A tyrosine at the end of a helix is the landmark of this site on a glycosyltransferase family 2 protein from Streptococcus agalactiae. The binder is a nanobody, and all its structures and changes in binding are computational predictions, not experimental observations.

Target sequence: MSDKFSNKISVIVPLYNVEKYIINCISSLTNQTYQNIEIILIDDGSTDNSGRICKKLAQEDHRIIYLRKENGGVSSARNLGLQYATGSYIGFVDSDDYISKTMYENLLKRLLETNADIAETDFALIDNRFTKKRGKRYRKF

Starting nanobody: QVQLVESGGGLVQPGRSLRLSCAASGYTFSSYAYAWYRQAPGKQRELVASIGTQGGTAYADSVKGRFTISRDNGKNTVYLQMNSLKPEDTAVYYCNVFGSNYWGQGTQVTVSS

Predicted complex (target, then binder):
């Protein structure tokens, strides 16, 4: 049951009251040229249509997983997302932003070409916009 | 070999409670997040509740305040406490290793007068 998806990227998207932006954000993730991703949407207690929109998108693409928590701020939402991430690589994307179509393909290629230091450590090199899944490789012994 | 075995389902009257259990074996239980899903006849399977590796929980709006997910890493078991049950909670409930294709066989919950 250990993570067998060595190149899977877990993209954590904290969101709160972003009904106007969330479709564009998620579309930029689902349209990535790198397809081996999971998209973990953490709704930090939205009161607008954000949750309804996210749930509909999750029905349309199996890579999208929607989770809702009581409002506790962006850091609490990111921390919750990390508890559910199954990929070896972690990306964070703000729900009011979007990314270029080839961003993850290019970042992962650069990481693998540099024989990246993150195999046993944080994702510092890959992540101008990522917060790292630090040392939670659930050991090894 | 990964196995998930649900128990605790049944037929109950509206307003009553049930507690579902999901016993896990064949791997390191504490390293994974878990979820309860449910599927009513003619409907898509929907996420009901989930619990992360460090106990962080999330709930569907339709069950928030009535259902509580918990885990006991010492017993390799995930629980779903279901209070104030309504007829619309009638479904087969499935335990899942979050983000995986590992599912239990399901346990039927029927809420009917």
């Amino acid at each position: 049951m250990s993570d067998k998806f060595s190149n899977k990227i877990s993209v954590i998207v904290p969101l709160y009251n972003v009904e106007k932006y969330i479709i564009n954000c998620i579309s930029s993730l689902t349209n990535q040229t790198y397809q081996n991703i999971e998209i973990i949407l953490i709704d930090d207690g939205s009161t607008d249509n954000s949750g309804r929109i996210c749930k509909k998108l999750a029905q349309e693409d199996h890579r999208i997983i929607y989770l809702r928590k009581e409002n506790g701020g962006v850091s609490s939402a990111r921390n919750l997302g990390l508890q559910y991430a199954t990929g070896s690589y972690i990306g964070f994307v703000d729900s009011d932003d979007y990314i270029s179509k080839t961003m993850y393909e290019n970042l992962l290629k650069r990481l693998l070409e540099t024989n990246a230091d993150i195999a046993e450590t944080d994702f510092a090199l890959i992540d101008n916009r990522f917060t790292k899944k630090r040392g939670k490789r659930y050991r090894k012994f | 070999q990964v196995q998930l075995v649900e128990s605790g389902g049944g037929l109950v009257q509206p307003g009553r409670s049930l507690r579902l259990s999901c016993a896990a074996s064949g791997y390191t239980f504490s390293s994974y997040a878990y979820a309860w899903y449910r599927q009513a006849p003619g409907k898509q399977r929907e996420l009901v509740a989930s619990i992360g590796t460090q106990g962080g929980t999330a709930y569907a709006d339709s069950v928030k305040g009535r259902f509580t997910i918990s885990r006991d890493n010492g017993k390799n078991t995930v629980y779903l406490q279901m209070n104030s049950l309504k007829p619309e909670d009638t479904a087969v409930y499935y335990c899942n290793v979050f983000g995986s294709n590992y599912w239990g066989q399901g346990t039927q919950v029927t809420v009917s007068s």

Numbering is sequential along each chain, not by an antibody scheme. In the starting model, the nanobody's CDR2 hydrogen-bonds to that tyrosine, Y84, and its neighbour Q83, mostly through CDR2 backbone atoms. CDR1 and CDR3 also touch the tyrosine, and CDR3 reaches the target's strand residues I65 and L67. Every mutation is in the nanobody, and each candidate is built from and compared with the current lead, initially the starting design.

## Candidate 1: S31→Q

S31→Q lengthens a CDR1 residue that has no consistent contact with the target. Predicted affinity is essentially unchanged, and the lead stays. The glutamine finds no lasting partner either, which probably explains the indifference.

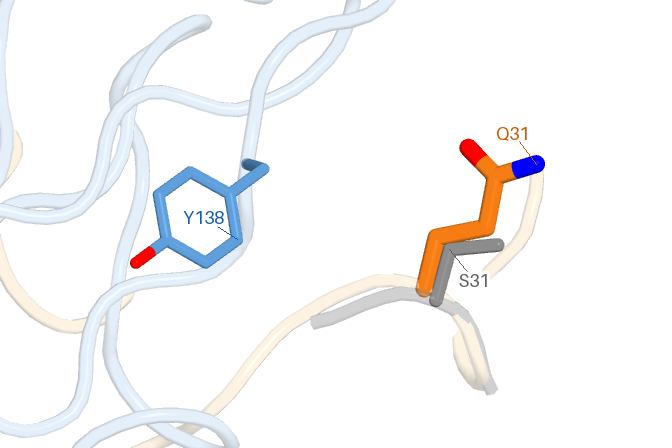
S31→Q near target Y138, with the old side chain in gray, the new one in orange and target residues in blue. Here and below, any dashes link polar atoms that lie close in one sampled model; the text counts only contacts that most of the models share.

## Candidate 2: A33→N, T53→I and F98→L

A33 in CDR1 rests against target Y84, and T53 in CDR2 bonds through its backbone to target Q83. F98 in CDR3 covers the target's I65, L67 and Y84. With all three replaced, the candidate outperforms the start in silico and becomes the current lead.

N33 adds a hydrogen bond to the backbone of target Y84. I53 pairs backbone to backbone with target Q83 and lies against T86, while L98 keeps I65 and Y84 but releases L67. The pose also shifts: the backbone bonds to the tyrosine from binder I51 and G52 give way to one from A58. The added polar and nonpolar contacts may both help, but no single mutation can be credited.

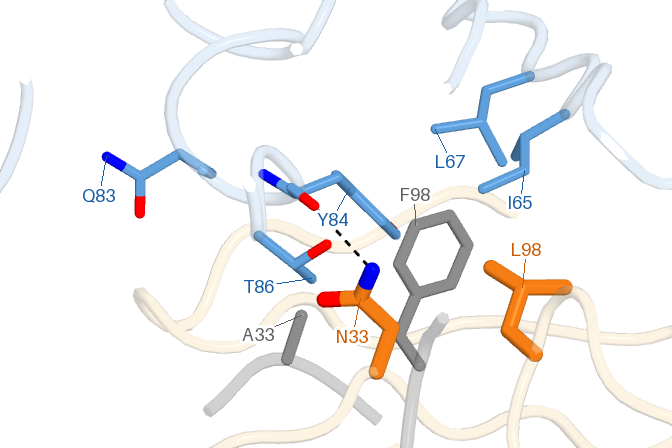
F98→L and A33→N with target I65, L67, Q83, Y84 and T86.

## Candidate 3: S50→T and G52→F

Both mutations enlarge CDR2 residues. S50 touches target Y84 and hydrogen-bonds to it through side chain and backbone, whereas G52 only grazes Q83 and Y84. Predicted affinity falls sharply, and the model cannot place the nanobody reliably. A phenyl ring in place of glycine is the more drastic change and may crowd the helix, though this pair cannot separate the two effects.

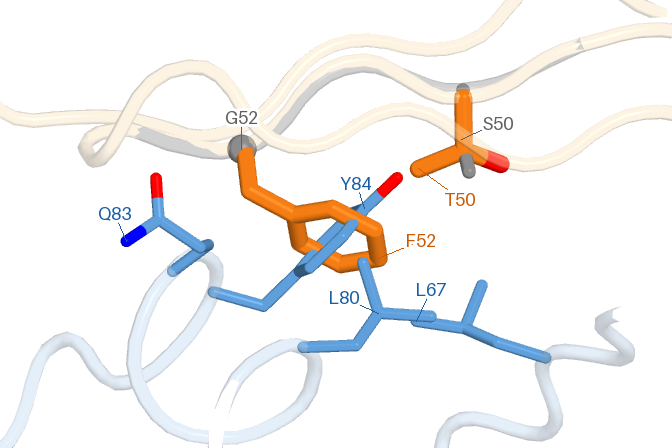
G52→F and S50→T, laid onto the lead's pose, with target L67, L80, Q83 and Y84.

## Candidate 4: G52→I

G52→I alone puts a branched side chain on the glycine that skirts target Q83 and Y84. This candidate is expected to be a much weaker binder, with no dependable bound structure. The glycine's sparse contacts apparently do not mean spare room: lacking a side chain may be what lets the loop approach the helix.

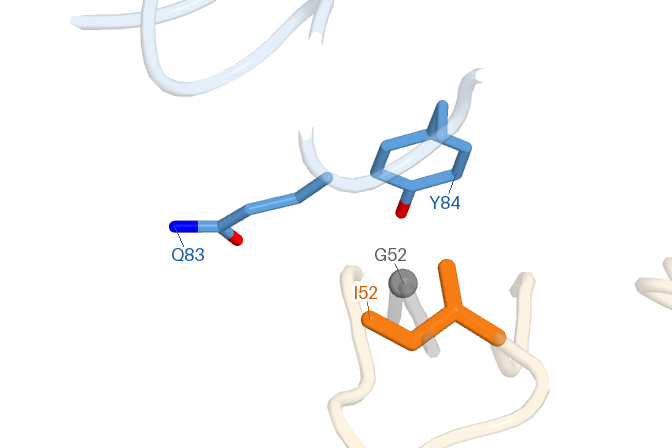
G52→I with target Q83 and Y84.

## Candidate 5: S31→K, G56→F and T57→I

In the lead, S31 brushes target T86, and T57 in CDR2 brushes target L80 and Y84. The backbone of G56 hydrogen-bonds to target Q83 and Y84. The triple mutant underperforms badly in silico, and its placement is uncertain. Replacing the glycine could disturb a loop shape needed for those bonds, but the other mutations may contribute.

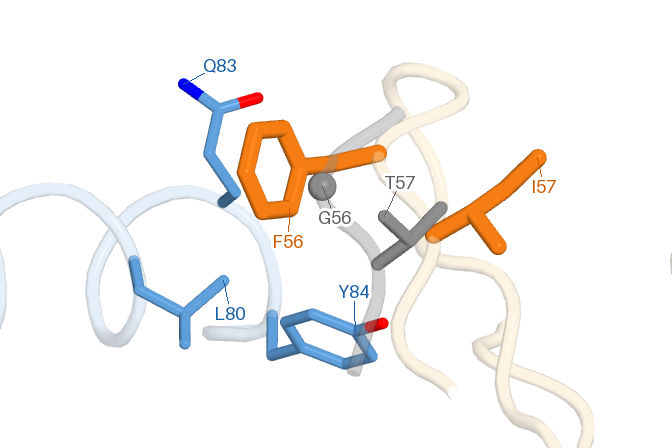
G56→F and T57→I with target L80, Q83 and Y84.

## Candidate 6: S31→V and S50→H

S31→V alters the marginal contact with target T86, while S50→H replaces the hydroxyl bonded to target Y84. Predicted affinity drops steeply, and no credible complex emerges. Histidine is the likelier cause, since its ring would have to fit where a small serine meets the tyrosine, although it is not tested alone.

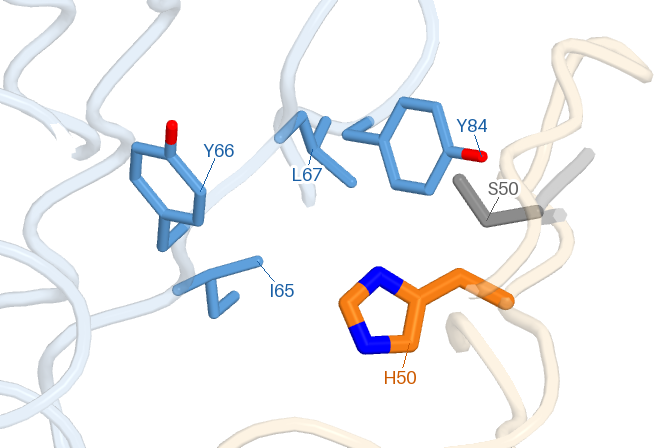
S50→H with target I65, Y66, L67 and Y84.

## Candidate 7: Q54→R

Q54 in CDR2 lies against target Q83, and their backbones share a hydrogen bond. With Q54→R, predicted affinity rises, making this the current lead.

Arginine preserves those contacts, adds hydrogen bonds to the backbone of target L82 and A85, and reaches F123. The end of a helix exposes carbonyl oxygens, which suit a long, positively charged hydrogen-bond donor. That match is the probable source of the gain.

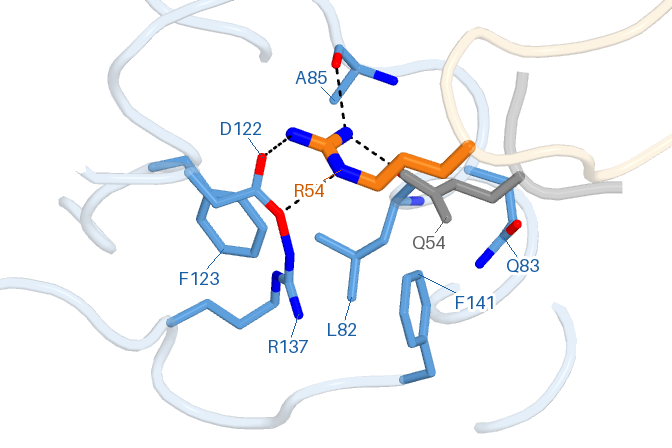
Q54→R with target L82, Q83, A85, D122 and F123.

## Candidate 8: Y32→T and A58→V

Y32 in CDR1 has no persistent target contact in the lead, and A58 in CDR2 bonds to target Y84 through its backbone. The double mutant is expected to be a stronger binder and takes over as the current lead.

V58 retains the bond and settles against target L67 and L80, while T32 remains disengaged. Better coverage of these two leucines is a plausible explanation, though an indirect effect of T32 cannot be excluded.

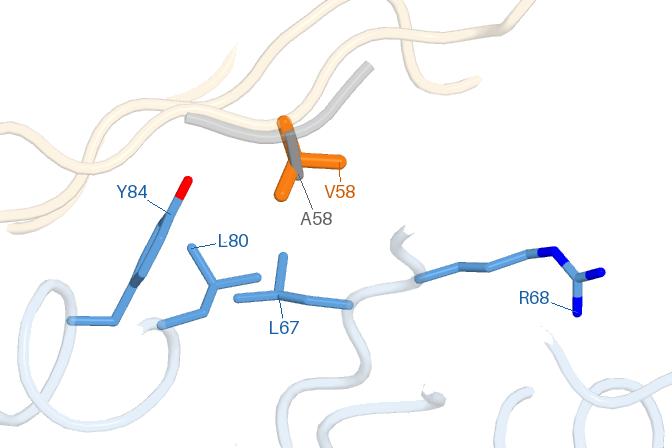
A58→V with target L67, R68, L80 and Y84.

## Candidate 9: L98→S

L98→S puts a small polar residue where leucine meets target I65 and Y84. The candidate underperforms the lead in silico. Serine holds neither contact, and binder V58 loses its backbone bond to the tyrosine. Nonpolar bulk at 98 therefore seems to cover this patch and help steady CDR2.

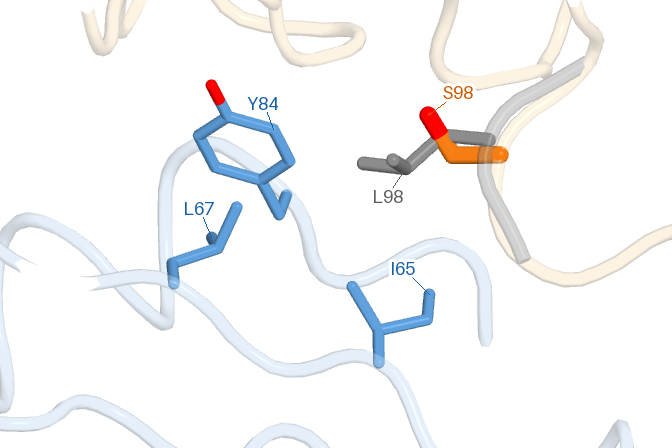
L98→S with target I65, L67 and Y84.

## Candidate 10: G52→S and L98→F

G52→S adds a small side chain beside target Q83 and Y84, and L98→F restores the original ring against I65 and Y84. Predicted affinity falls.

Contacts do form: S52 touches Q83 and Y84 and bonds to the Q83 backbone, while F98 regains target L67. However, binder I53 and R54 lose their backbone pairing with Q83, although the arginine side chain now bonds there. Even serine may push the loop out of position, consistent with the larger replacements at 52, but the phenylalanine could share responsibility.

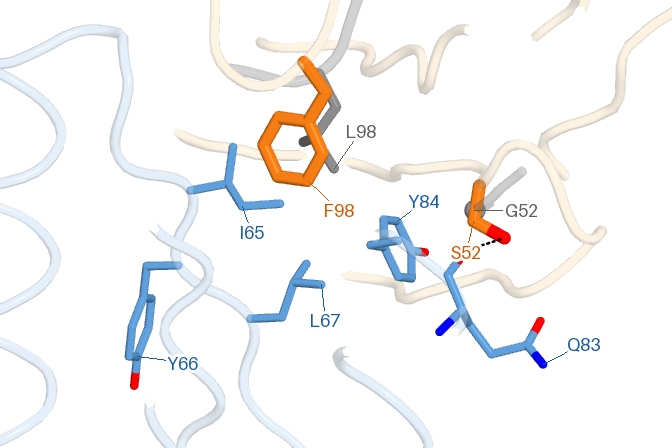
L98→F and G52→S with target I65, Y66, L67, Q83 and Y84.

## Candidate 11: S31→R and G99→L

S31 is at the fringe of target T86, and G99 in CDR3 lightly touches target H62 and I65. Enlarging both yields what is expected to be a weaker binder.

R31 bonds to the backbone of target T86 and forms a salt bridge with D122, while L99 meets target E38, R63, I64 and I65. These gains do not explain the decline. Loop strain or the burial of charged groups might outweigh them.

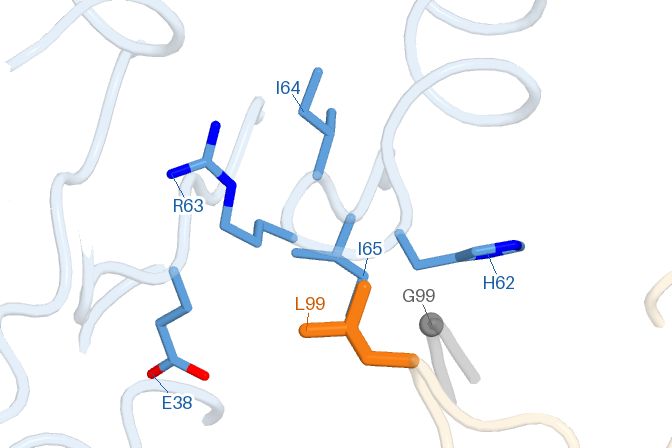
G99→L with target E38, H62, R63, I64 and I65.

## Candidate 12: R54→D

R54→D reverses the charge of the residue that bonds to the target backbone at L82, Q83 and A85, touches F123 and, in this lead, forms a salt bridge with D122. Predicted affinity plunges, leaving no trustworthy pose. The short aspartate side chain cannot donate hydrogen bonds to carbonyls and would probably be repelled by D122.

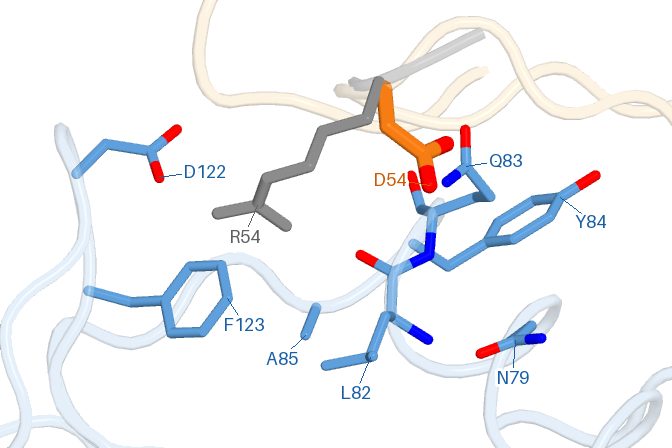
R54→D, laid onto the lead's pose, with target L82, Q83, A85, D122 and F123.

## Candidate 13: S50→T

S50→T, now alone, adds a methyl group to the serine that bonds to target Y84. The candidate performs on a par with the lead in silico and is not adopted. Threonine keeps the hydrogen bonds and also touches target L67. A small hydroxyl residue seems sufficient, which points to G52→F as the problem in candidate 3, although that arose from an earlier lead.

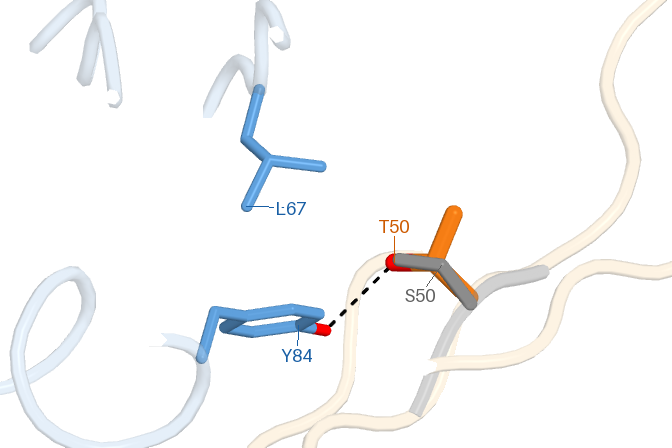
S50→T with target L67 and Y84.

## Candidate 14: N33→S, R54→G and T57→E

N33 bonds to the backbone of target Y84, R54 links the helix end to target D122, and T57 skims target L80 and Y84. With all three mutated, the nanobody is expected to be a far weaker binder, and its position is unresolved. Removing the arginine side chain could account for much of this, though shortening residue 33 and placing a charge near the leucine may also matter.

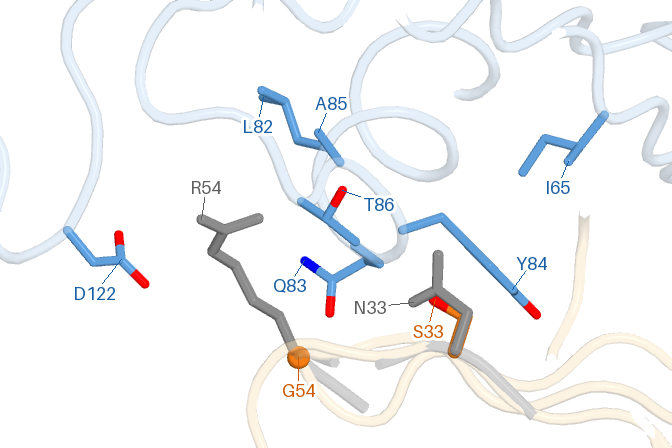
R54→G and N33→S, laid onto the lead's pose, with target L82, Q83, Y84, A85, T86 and D122.

## Candidate 15: N33→Q and L98→I

N33→Q lengthens the amide bonded to the backbone of target Y84, and L98→I moves the branch point of the side chain touching I65 and Y84. The candidate underperforms by a wide margin in silico.

Both residues keep their contacts, and Q33 adds target T86, so the contacts offer no explanation. Exact shape may matter around the tyrosine, but either mutation could be responsible.

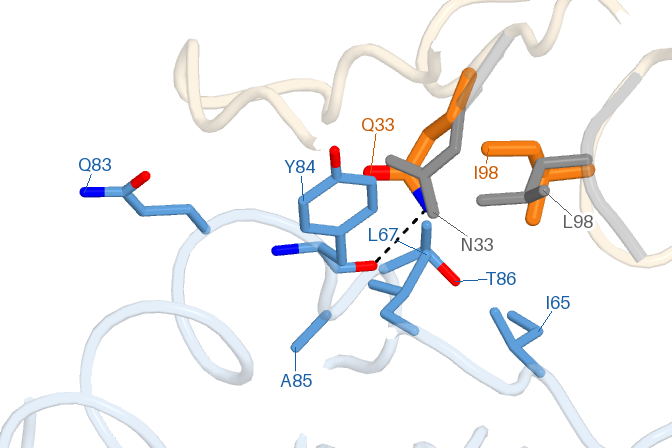
N33→Q and L98→I with target I65, L67, Q83, Y84, A85 and T86.

## Candidate 16: N33→L, R54→K and L98→F

These mutations replace the amide bonded to target Y84, the arginine spanning L82, A85 and D122, and the leucine against I65 and Y84. Predicted affinity falls a long way, and no convincing pose is found. Leucine cannot reproduce the amide's hydrogen bond, and lysine keeps the charge without arginine's broad array of donors. Their effects cannot be separated from each other or from that of F98.

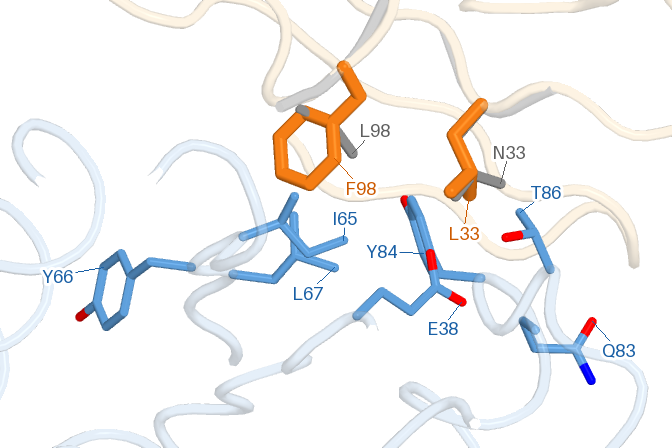
L98→F and N33→L, laid onto the lead's pose, with target I65, L67, Q83, Y84 and T86.

## What the predictions favor

The best design overall is candidate 8, carrying Y32→T, A33→N, T53→I, Q54→R, A58→V and F98→L. It far outperforms the start in silico, and its interface is modelled with confidence.

Final nanobody: QVQLVESGGGLVQPGRSLRLSCAASGYTFSSTNYAWYRQAPGKQRELVASIGIRGGTVYADSVKGRFTISRDNGKNTVYLQMNSLKPEDTAVYYCNVLGSNYWGQGTQVTVSS

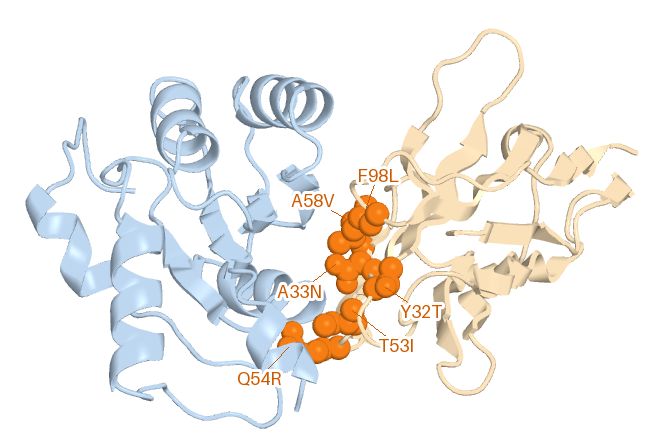
The final complex, with the target in pale blue, the nanobody in pale orange and side chains that differ from the start as orange spheres.

The predictions favor a binder that surrounds target Y84 and lays its CDR2 backbone against Q83. Arginine at binder position 54 has the clearest individual support, engaging the backbone at the helix end and, in the final model, D122. Position 50 suits serine or threonine, which hydrogen-bond to the tyrosine. Position 98 needs nonpolar bulk against target I65 and Y84, with leucine in the best design. Binder N33 at the tyrosine's backbone, I53 against T86 and V58 against L67 and L80 complete the fit, though each is supported only in combination. At the edge, framework K64 pairs with target E70.

The models favor keeping glycine at 52 and, less certainly, at 56. They argue against a negative charge at 54, a small polar residue at 98 and probably a ring at 50. Extra contacts from positions 31 and 99 bring no predicted benefit in the pairing tried, and even conservative changes at 33 and 98 can together be costly.